Remodelling a nanobody interface on a UPF0175 family protein

The surface covered by this nanobody was a largely hydrophobic stretch of a UPF0175 family protein, formed by helices and a connecting loop, with charged residues scattered among them.

Target sequence: METVVSCRLDKQVLEFLEKYSDELHTNRGKLLRELVNEGRKMIAIEMYKHGKASIGKAAAIAGMSLSEMMDLLANFGVKSNLDVEDFRESLMNTDKLID

Starting nanobody: QVQLQESGGGLVQAGGSLTLSCAVSGLTVRVYGTGWFRQAPGKEREFVAAIFWDEGSTYYTDSVKGRFTISRDNAKNTVFLQMNSLKPEDTAVYYCAALAPRRGGSDSVSDLQPYWGQGTQVTVSS

Co-folded model of the target and the binder:
Amino acid sequence: METVVSCRLDKQVLEFLEKYSDELHTNRGKLLRELVNEGRKMIAIEMYKHGKASIGKAAAIAGMSLSEMMDLLANFGVKSNLDVEDFRESLMNTDKLID
Amino acid sequence: QVQLQESGGGLVQAGGSLTLSCAVSGLTVRVYGTGWFRQAPGKEREFVAAIFWDEGSTYYTDSVKGRFTISRDNAKNTVFLQMNSLKPEDTAVYYCAALAPRRGGSDSVSDLQPYWGQGTQVTVSS
């Protein structure tokens, strides 16, 4: 279910939305939604990079699958925070899975 | 169907070298990590080396550091283990193993699955 949210945007942001919605053959609302979704990805990357989120949590923040999140992080050159012991245990002991 | 196939094993004299290969097929998504494990007769399977999805994070068990190098060729979806200065103690069946998201396109919360190869024999004679 969608809902309406209101926020105040400054003139420069509105001019950006208008110019690039025309250029991309879309409308301001649709462009804004796309920008918010891209912003979610940037938040997820930053939280993972700084140890504030696991890769599973980062994927949830970004609204993507784990494999998509790995691709995103790799494309941004982000290094894995994985504990090698957890990796070993996940492969040798099926009772423990990496989040 | 995801399959891991090891190759490159064989008989080699102490001080020699071998390169093991692990080809991954049936997987269209990025592997979380790939590792090599080995099992000598009468012993438990032990970790040897791993390489992770970021391709720069590698880890080695102490007994192989400086002698073994793990690397990856993403174009061929293949992981290699270069084994130098081999010792009789390195004699074992070497297994490739990978941890990867479940095949089938599930977009649910992370769901990593283990996959194992069949193993390749490495024998180091004195």

Residues are numbered sequentially along each chain, not by an antibody scheme. All structures and binding effects were computed from modelled interfaces, and none was measured. Each step mutated the best binder so far, called the parent sequence.

The first step was G33F + D54S + A97K. The binder's Gly33 grazed target Phe87, Asp54 lay against target Lys79 and hydrogen-bonded to the Ser80 backbone, and Ala97 touched target Leu91. With these mutations, predicted affinity slipped. No reliable pose emerged, perhaps because two small residues facing hydrophobic surface had become bulky or charged.

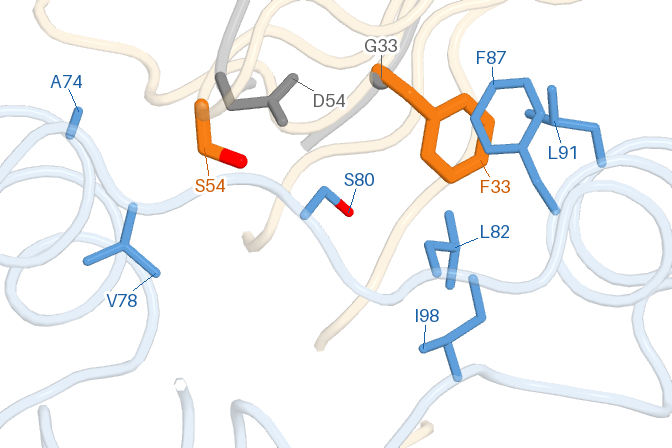
D54S and G33F overlaid on the parent pose near target Ser80 and Phe87, with old side chains gray, new ones orange and target residues blue. Each close-up shows one of several predicted models, with close polar atoms joined by dashes; the discussion ignores those that don't recur across predictions.

Y32K + F52V + W53I replaced three binder aromatics. Tyr32 had covered target Ile55, Met70 and Leu82; Phe52, target Ser80, Leu82 and Phe87; and Trp53, target Tyr48, Met70, Leu73, Ala74 and Ser80. Put simply, the variant was predicted to stick less tightly. It had no dependable pose, plausibly because so much hydrophobic cover was gone.

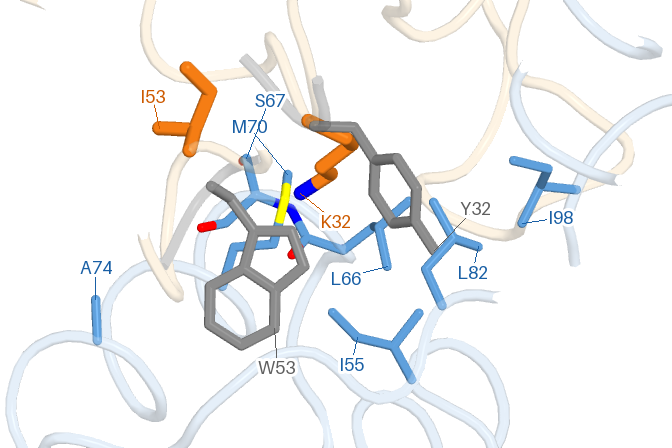
W53I and Y32K overlaid on the parent pose near target Ile55, Met70 and Leu82.

R30Y + D107F altered the binder's Arg30, which rested on target Met70 and formed a salt bridge with Asp71, and Asp107, which skimmed target Ser65. Computed binding deteriorated against the parent sequence. The pose was uncertain, and tyrosine could not have supplied the salt bridge.

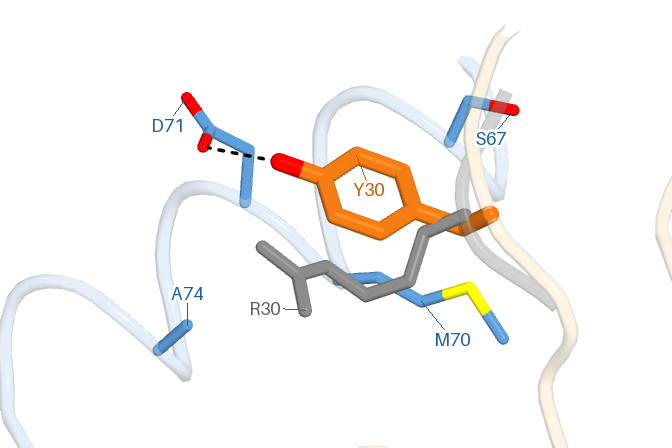
R30Y beside target Met70 and Asp71.

R30E + W53I changed the same arginine and the tryptophan beside target Tyr48 and Leu73. Here the modelled affinity fell. No convincing complex formed; glutamate may have repelled target Asp71, while isoleucine offered less surface than a ring.

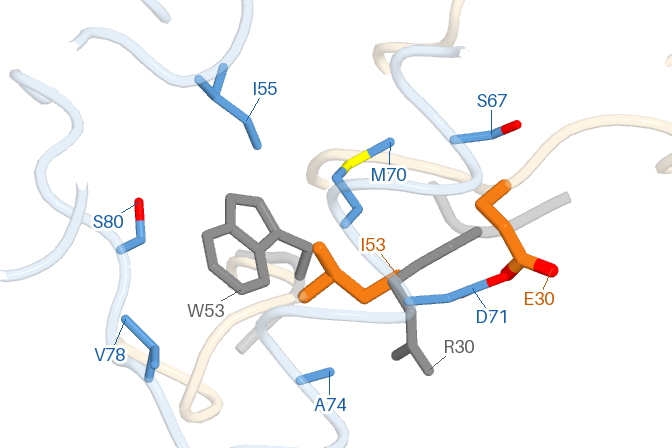
W53I and R30E overlaid on the parent pose near target Met70, Asp71 and Ala74.

F52Y + L112F involved the binder's ring on target Ser80, Leu82 and Phe87, and a CDR3 leucine touching target Leu66 and Ile98. The pair was predicted to make the binder stick more tightly, and this became the parent sequence. Tyr52 kept the old contacts and added hydrogen bonds to the backbone of target Leu82, Asp83 and Val84, while Phe112 lay on target Ile55 and Leu66. Elsewhere, binder Tyr32 gained a hydrogen bond to target Tyr48, and binder Arg45 left target Met92. Either the added hydroxyl or the new ring could have helped.

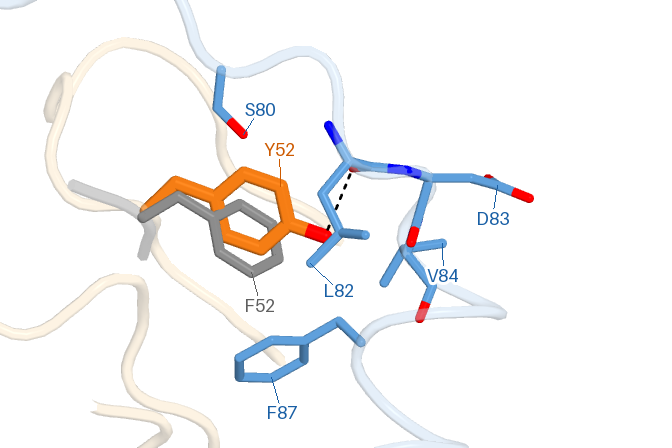
F52Y beside target Leu82, Asp83, Val84 and Phe87.

In Y32M + T34D, the outgoing binder tyrosine hydrogen-bonded to target Tyr48 and Ser80 and covered Ile55, Met70 and Leu82, whereas Thr34 only brushed target Phe87. Computed binding improved over the parent sequence, and both mutations were carried forward. Met32 retained target Ile55 and Leu82, and Asp34 remained marginal. Binder Arg30 reached target Ala74, and binder Trp53 hydrogen-bonded to the target's Val78 backbone. Flexible methionine may have let its neighbours settle, although its effect was not isolated.

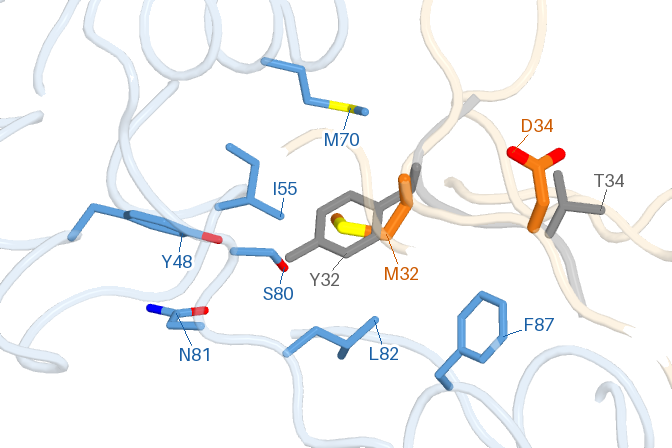
Y32M and T34D near target Ile55, Leu82 and Phe87.

P101D + D111E changed two CDR3 residues, a proline lying on target Leu66, Ser67 and Met70 and an aspartate just reaching Leu66. Predicted affinity dropped steeply. Neither new residue held a steady contact, binder Phe112 lost target Met70, and the recent Ala74 and Val78 contacts disappeared. A carboxylate probably suited this hydrophobic patch poorly, and losing proline may have loosened the loop.

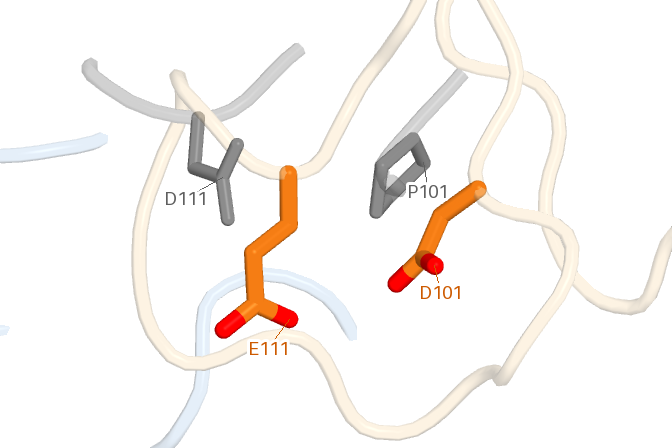
P101D and D111E with the parent overlaid on the new pose, and no target residue near enough to draw.

G35S + D54K + S57A altered the binder's Asp54, still bonded to the target's Ser80 backbone, along with Gly35 and Ser57, which grazed target Phe87 and Lys79 respectively. The variant was expected to stick far less tightly. Its pose was unresolved; the new lysine may have repelled target Lys79 and forfeited the hydrogen bond.

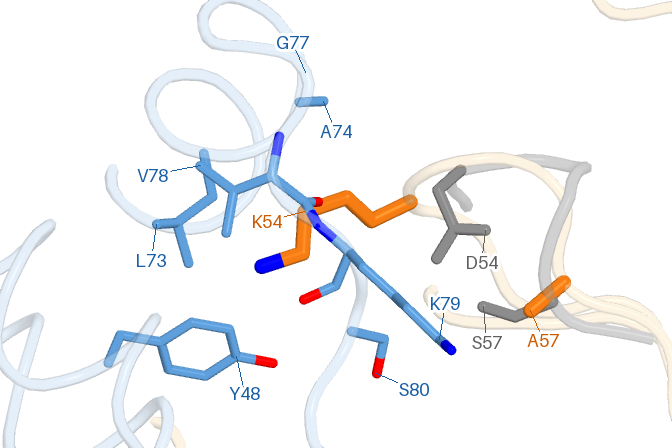
D54K and S57A overlaid on the parent pose near target Lys79 and Ser80.

V31A + W53F + Y59S shrank three binder residues. Val31 skimmed target Met70, Trp53 spanned the site between target Tyr48, Met70 and the Val78 to Ser80 loop, and Tyr59 touched target Val84. Modelled binding improved, making this the parent sequence. Phe53 kept target Tyr48, Met70, Leu73 and Ser80, while Ala31 and Ser59 preserved their predecessors' contacts. Binder Met32 gained target Met70 and binder Phe47 gained target Phe87, but the Ala74 contacts and the backbone bonds to target Val78, Leu82 and Val84 were lost. Those bonds were apparently dispensable, though the contacts did not clearly explain the gain.

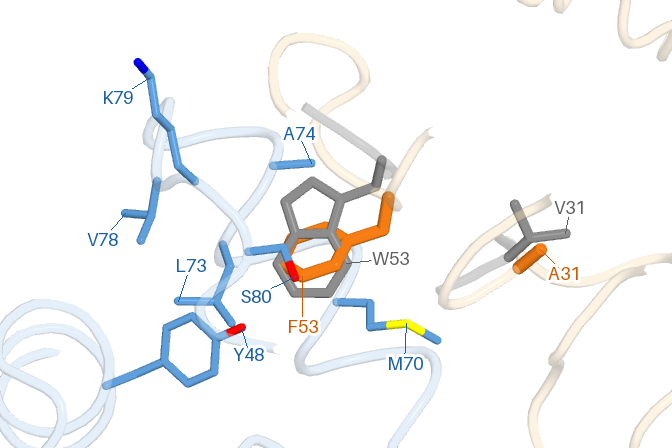
W53F and V31A near target Tyr48, Met70 and Leu73.

F53I + S59T replaced that new phenylalanine and the binder serine on target Val84. With this pair, predicted affinity fell sharply. No trustworthy pose was found, as with both earlier Ile53 variants, suggesting that a branched side chain fitted this site less well than a flat ring.

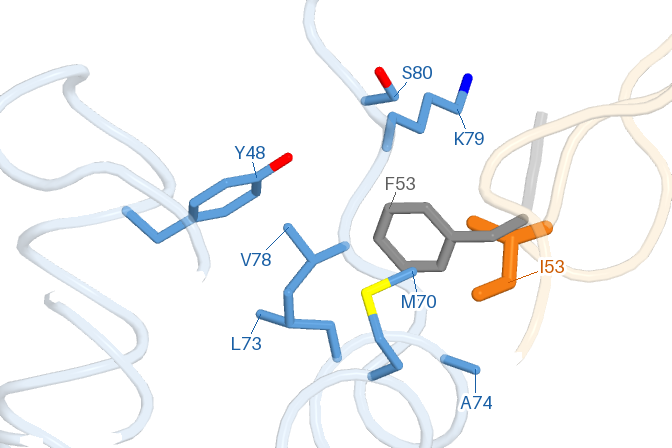
F53I beside target Tyr48, Met70, Leu73 and Ser80.

G33W + A97D revisited the binder's small residues facing target Phe87 and Leu91. The binder was predicted to hold on much less tightly. Trp33 reached target Val84, Phe87 and Leu91, but binder Ala50 and Tyr52 lost Phe87, binder Phe47 lost target Arg88, and Asp97 hardly met Leu91. The indole seemed to displace existing packing, while aspartate put charge beside a leucine.

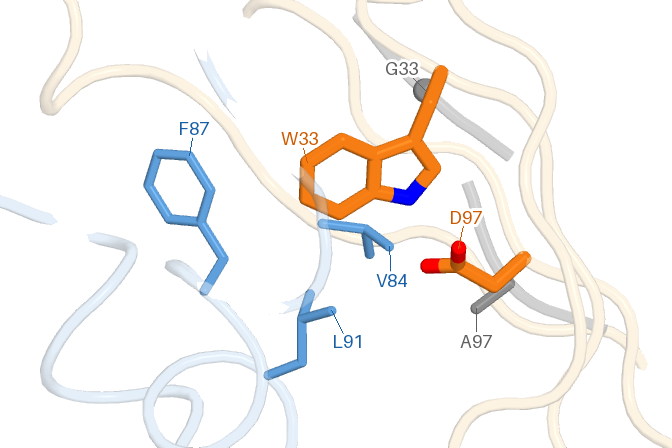
G33W and A97D near target Val84, Phe87 and Leu91.

D34N + Y52W + F53L changed the binder's marginal aspartate near target Phe87 and the CDR2 rings on target Leu82 and Leu73. Computed binding deteriorated greatly against the parent sequence. No pose was secure; tryptophan may have been too large for the first ring's site and leucine a poor shape for the second.

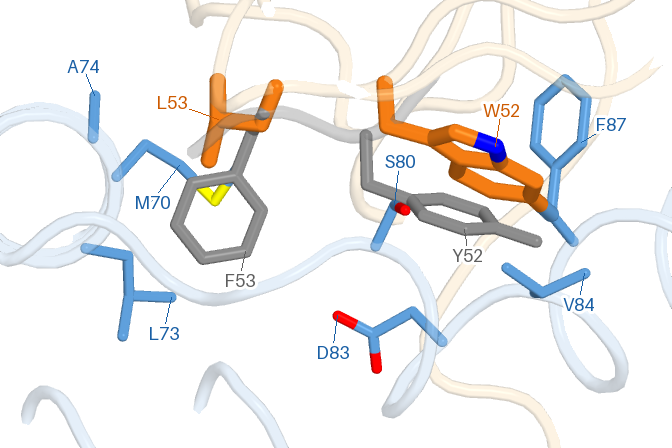
Y52W and F53L near target Met70, Leu73, Ser80 and Phe87.

Y52V + D111I replaced the binder tyrosine on target Ser80, Leu82 and Phe87, and the aspartate at the edge of target Leu66. Modelled affinity declined steeply. The binder found no settled placement, and valine was probably too short to span the ring's partners.

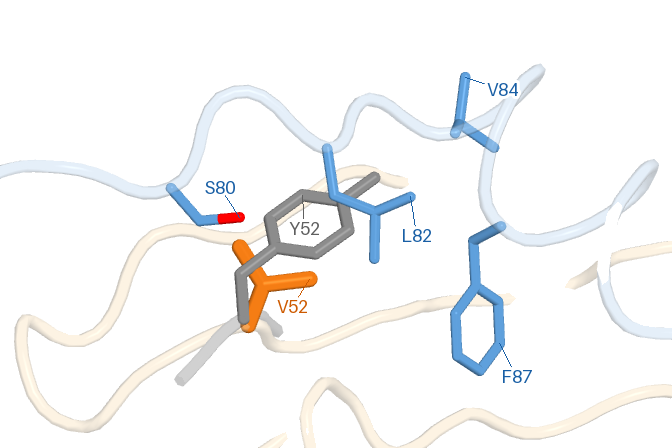
Y52V beside target Ser80, Leu82 and Phe87.

M32W + Y52S + P114F altered that tyrosine again, with the binder methionine on target Ile55, Met70 and Leu82 and the proline on target Leu91. Put simply, the variant was expected to stick far more weakly. Without a credible pose, lost packing at position 52 could not be separated from possible crowding at the other two.

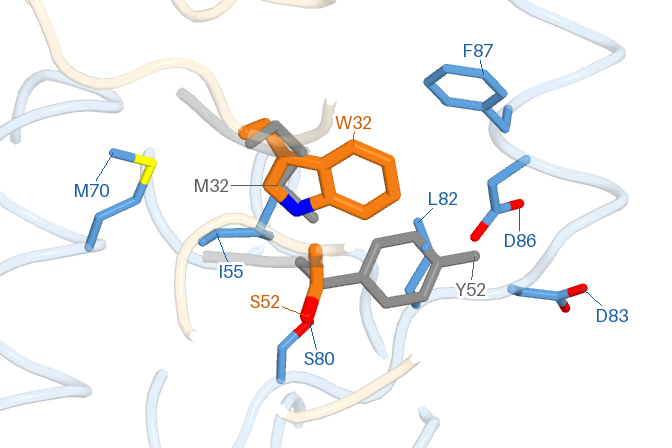
M32W and Y52S near target Ile55, Met70, Leu82 and Phe87.

R30L + D54I exchanged the binder's partners for target Asp71 and the Ser80 backbone. Predicted binding was far poorer than in the parent sequence. The pose was indeterminate, perhaps because neither hydrocarbon side chain could replace these polar links.

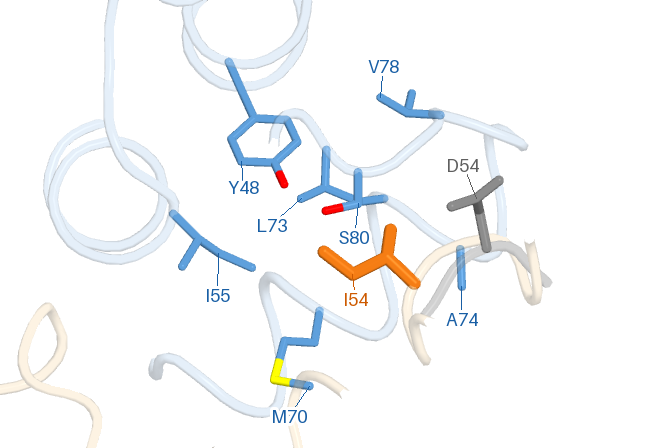
D54I near target Val78 and Ser80.

A98N + L99I changed a binder alanine that brushed target Leu91 and a leucine lying across target Phe87, Ser90 and Leu91. With both in place, computed affinity dropped heavily. The new residues kept the same partners, so the contacts left the loss unexplained.

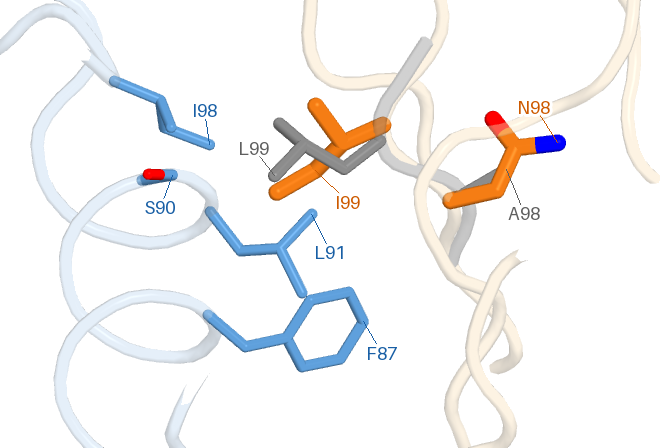
L99I and A98N near target Phe87, Ser90 and Leu91.

R30Y + G35V changed the binder arginine paired with target Asp71 and the glycine near target Phe87. The variant was predicted to grip much less tightly. As with every Arg30 replacement, no reliable pose emerged, pointing to the salt bridge, although valine may also have crowded its surroundings.

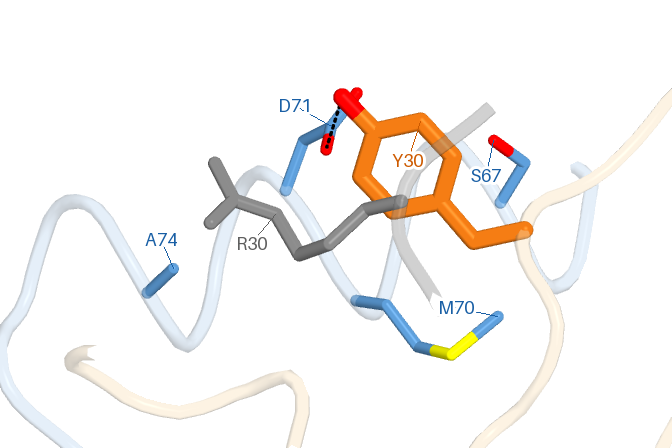
R30Y near target Ser67, Met70 and Asp71.

The best design therefore carried V31A + Y32M + T34D + F52Y + W53F + Y59S + L112F. It was predicted to bind far better than the starting nanobody, with moderate confidence in its modelled interface.

Final sequence: QVQLQESGGGLVQAGGSLTLSCAVSGLTVRAMGDGWFRQAPGKEREFVAAIYFDEGSTSYTDSVKGRFTISRDNAKNTVFLQMNSLKPEDTAVYYCAALAPRRGGSDSVSDFQPYWGQGTQVTVSS

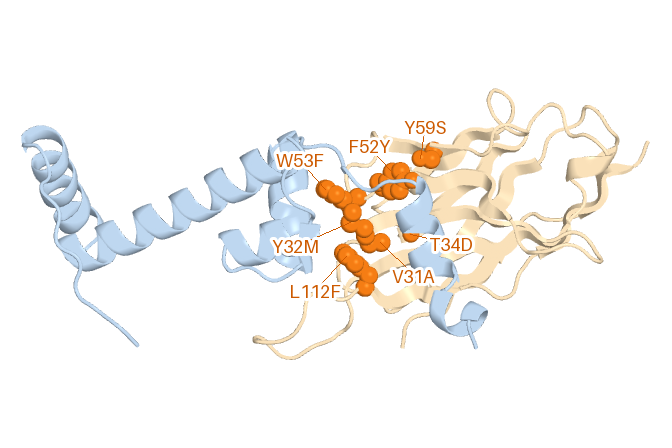
The final complex, with the target pale blue, the binder pale orange and side chains that differ from the start as orange spheres.

Because mutations always came in groups, preferences at single positions remained inferences. The predictions favored hydrophobic cover of two target patches. Around target Ile55, Leu66, Met70 and Leu73, the binder did best with Met32, Phe53, Pro101 and Phe112. Across target Leu82, Val84, Phe87 and Leu91, it relied on a single aromatic ring at position 52 and on Leu99, supported by framework Phe37, Phe47 and Trp116. Two polar binder residues completed the interface, Arg30 pairing with target Asp71 and Asp54 bonding to the target's Ser80 backbone.

The predictions disfavored replacing those polar residues, removing the ring at binder position 52 or 53, enlarging Gly33 or Gly35, and placing charge at position 32, 97 or 101, against the target's hydrophobic surface.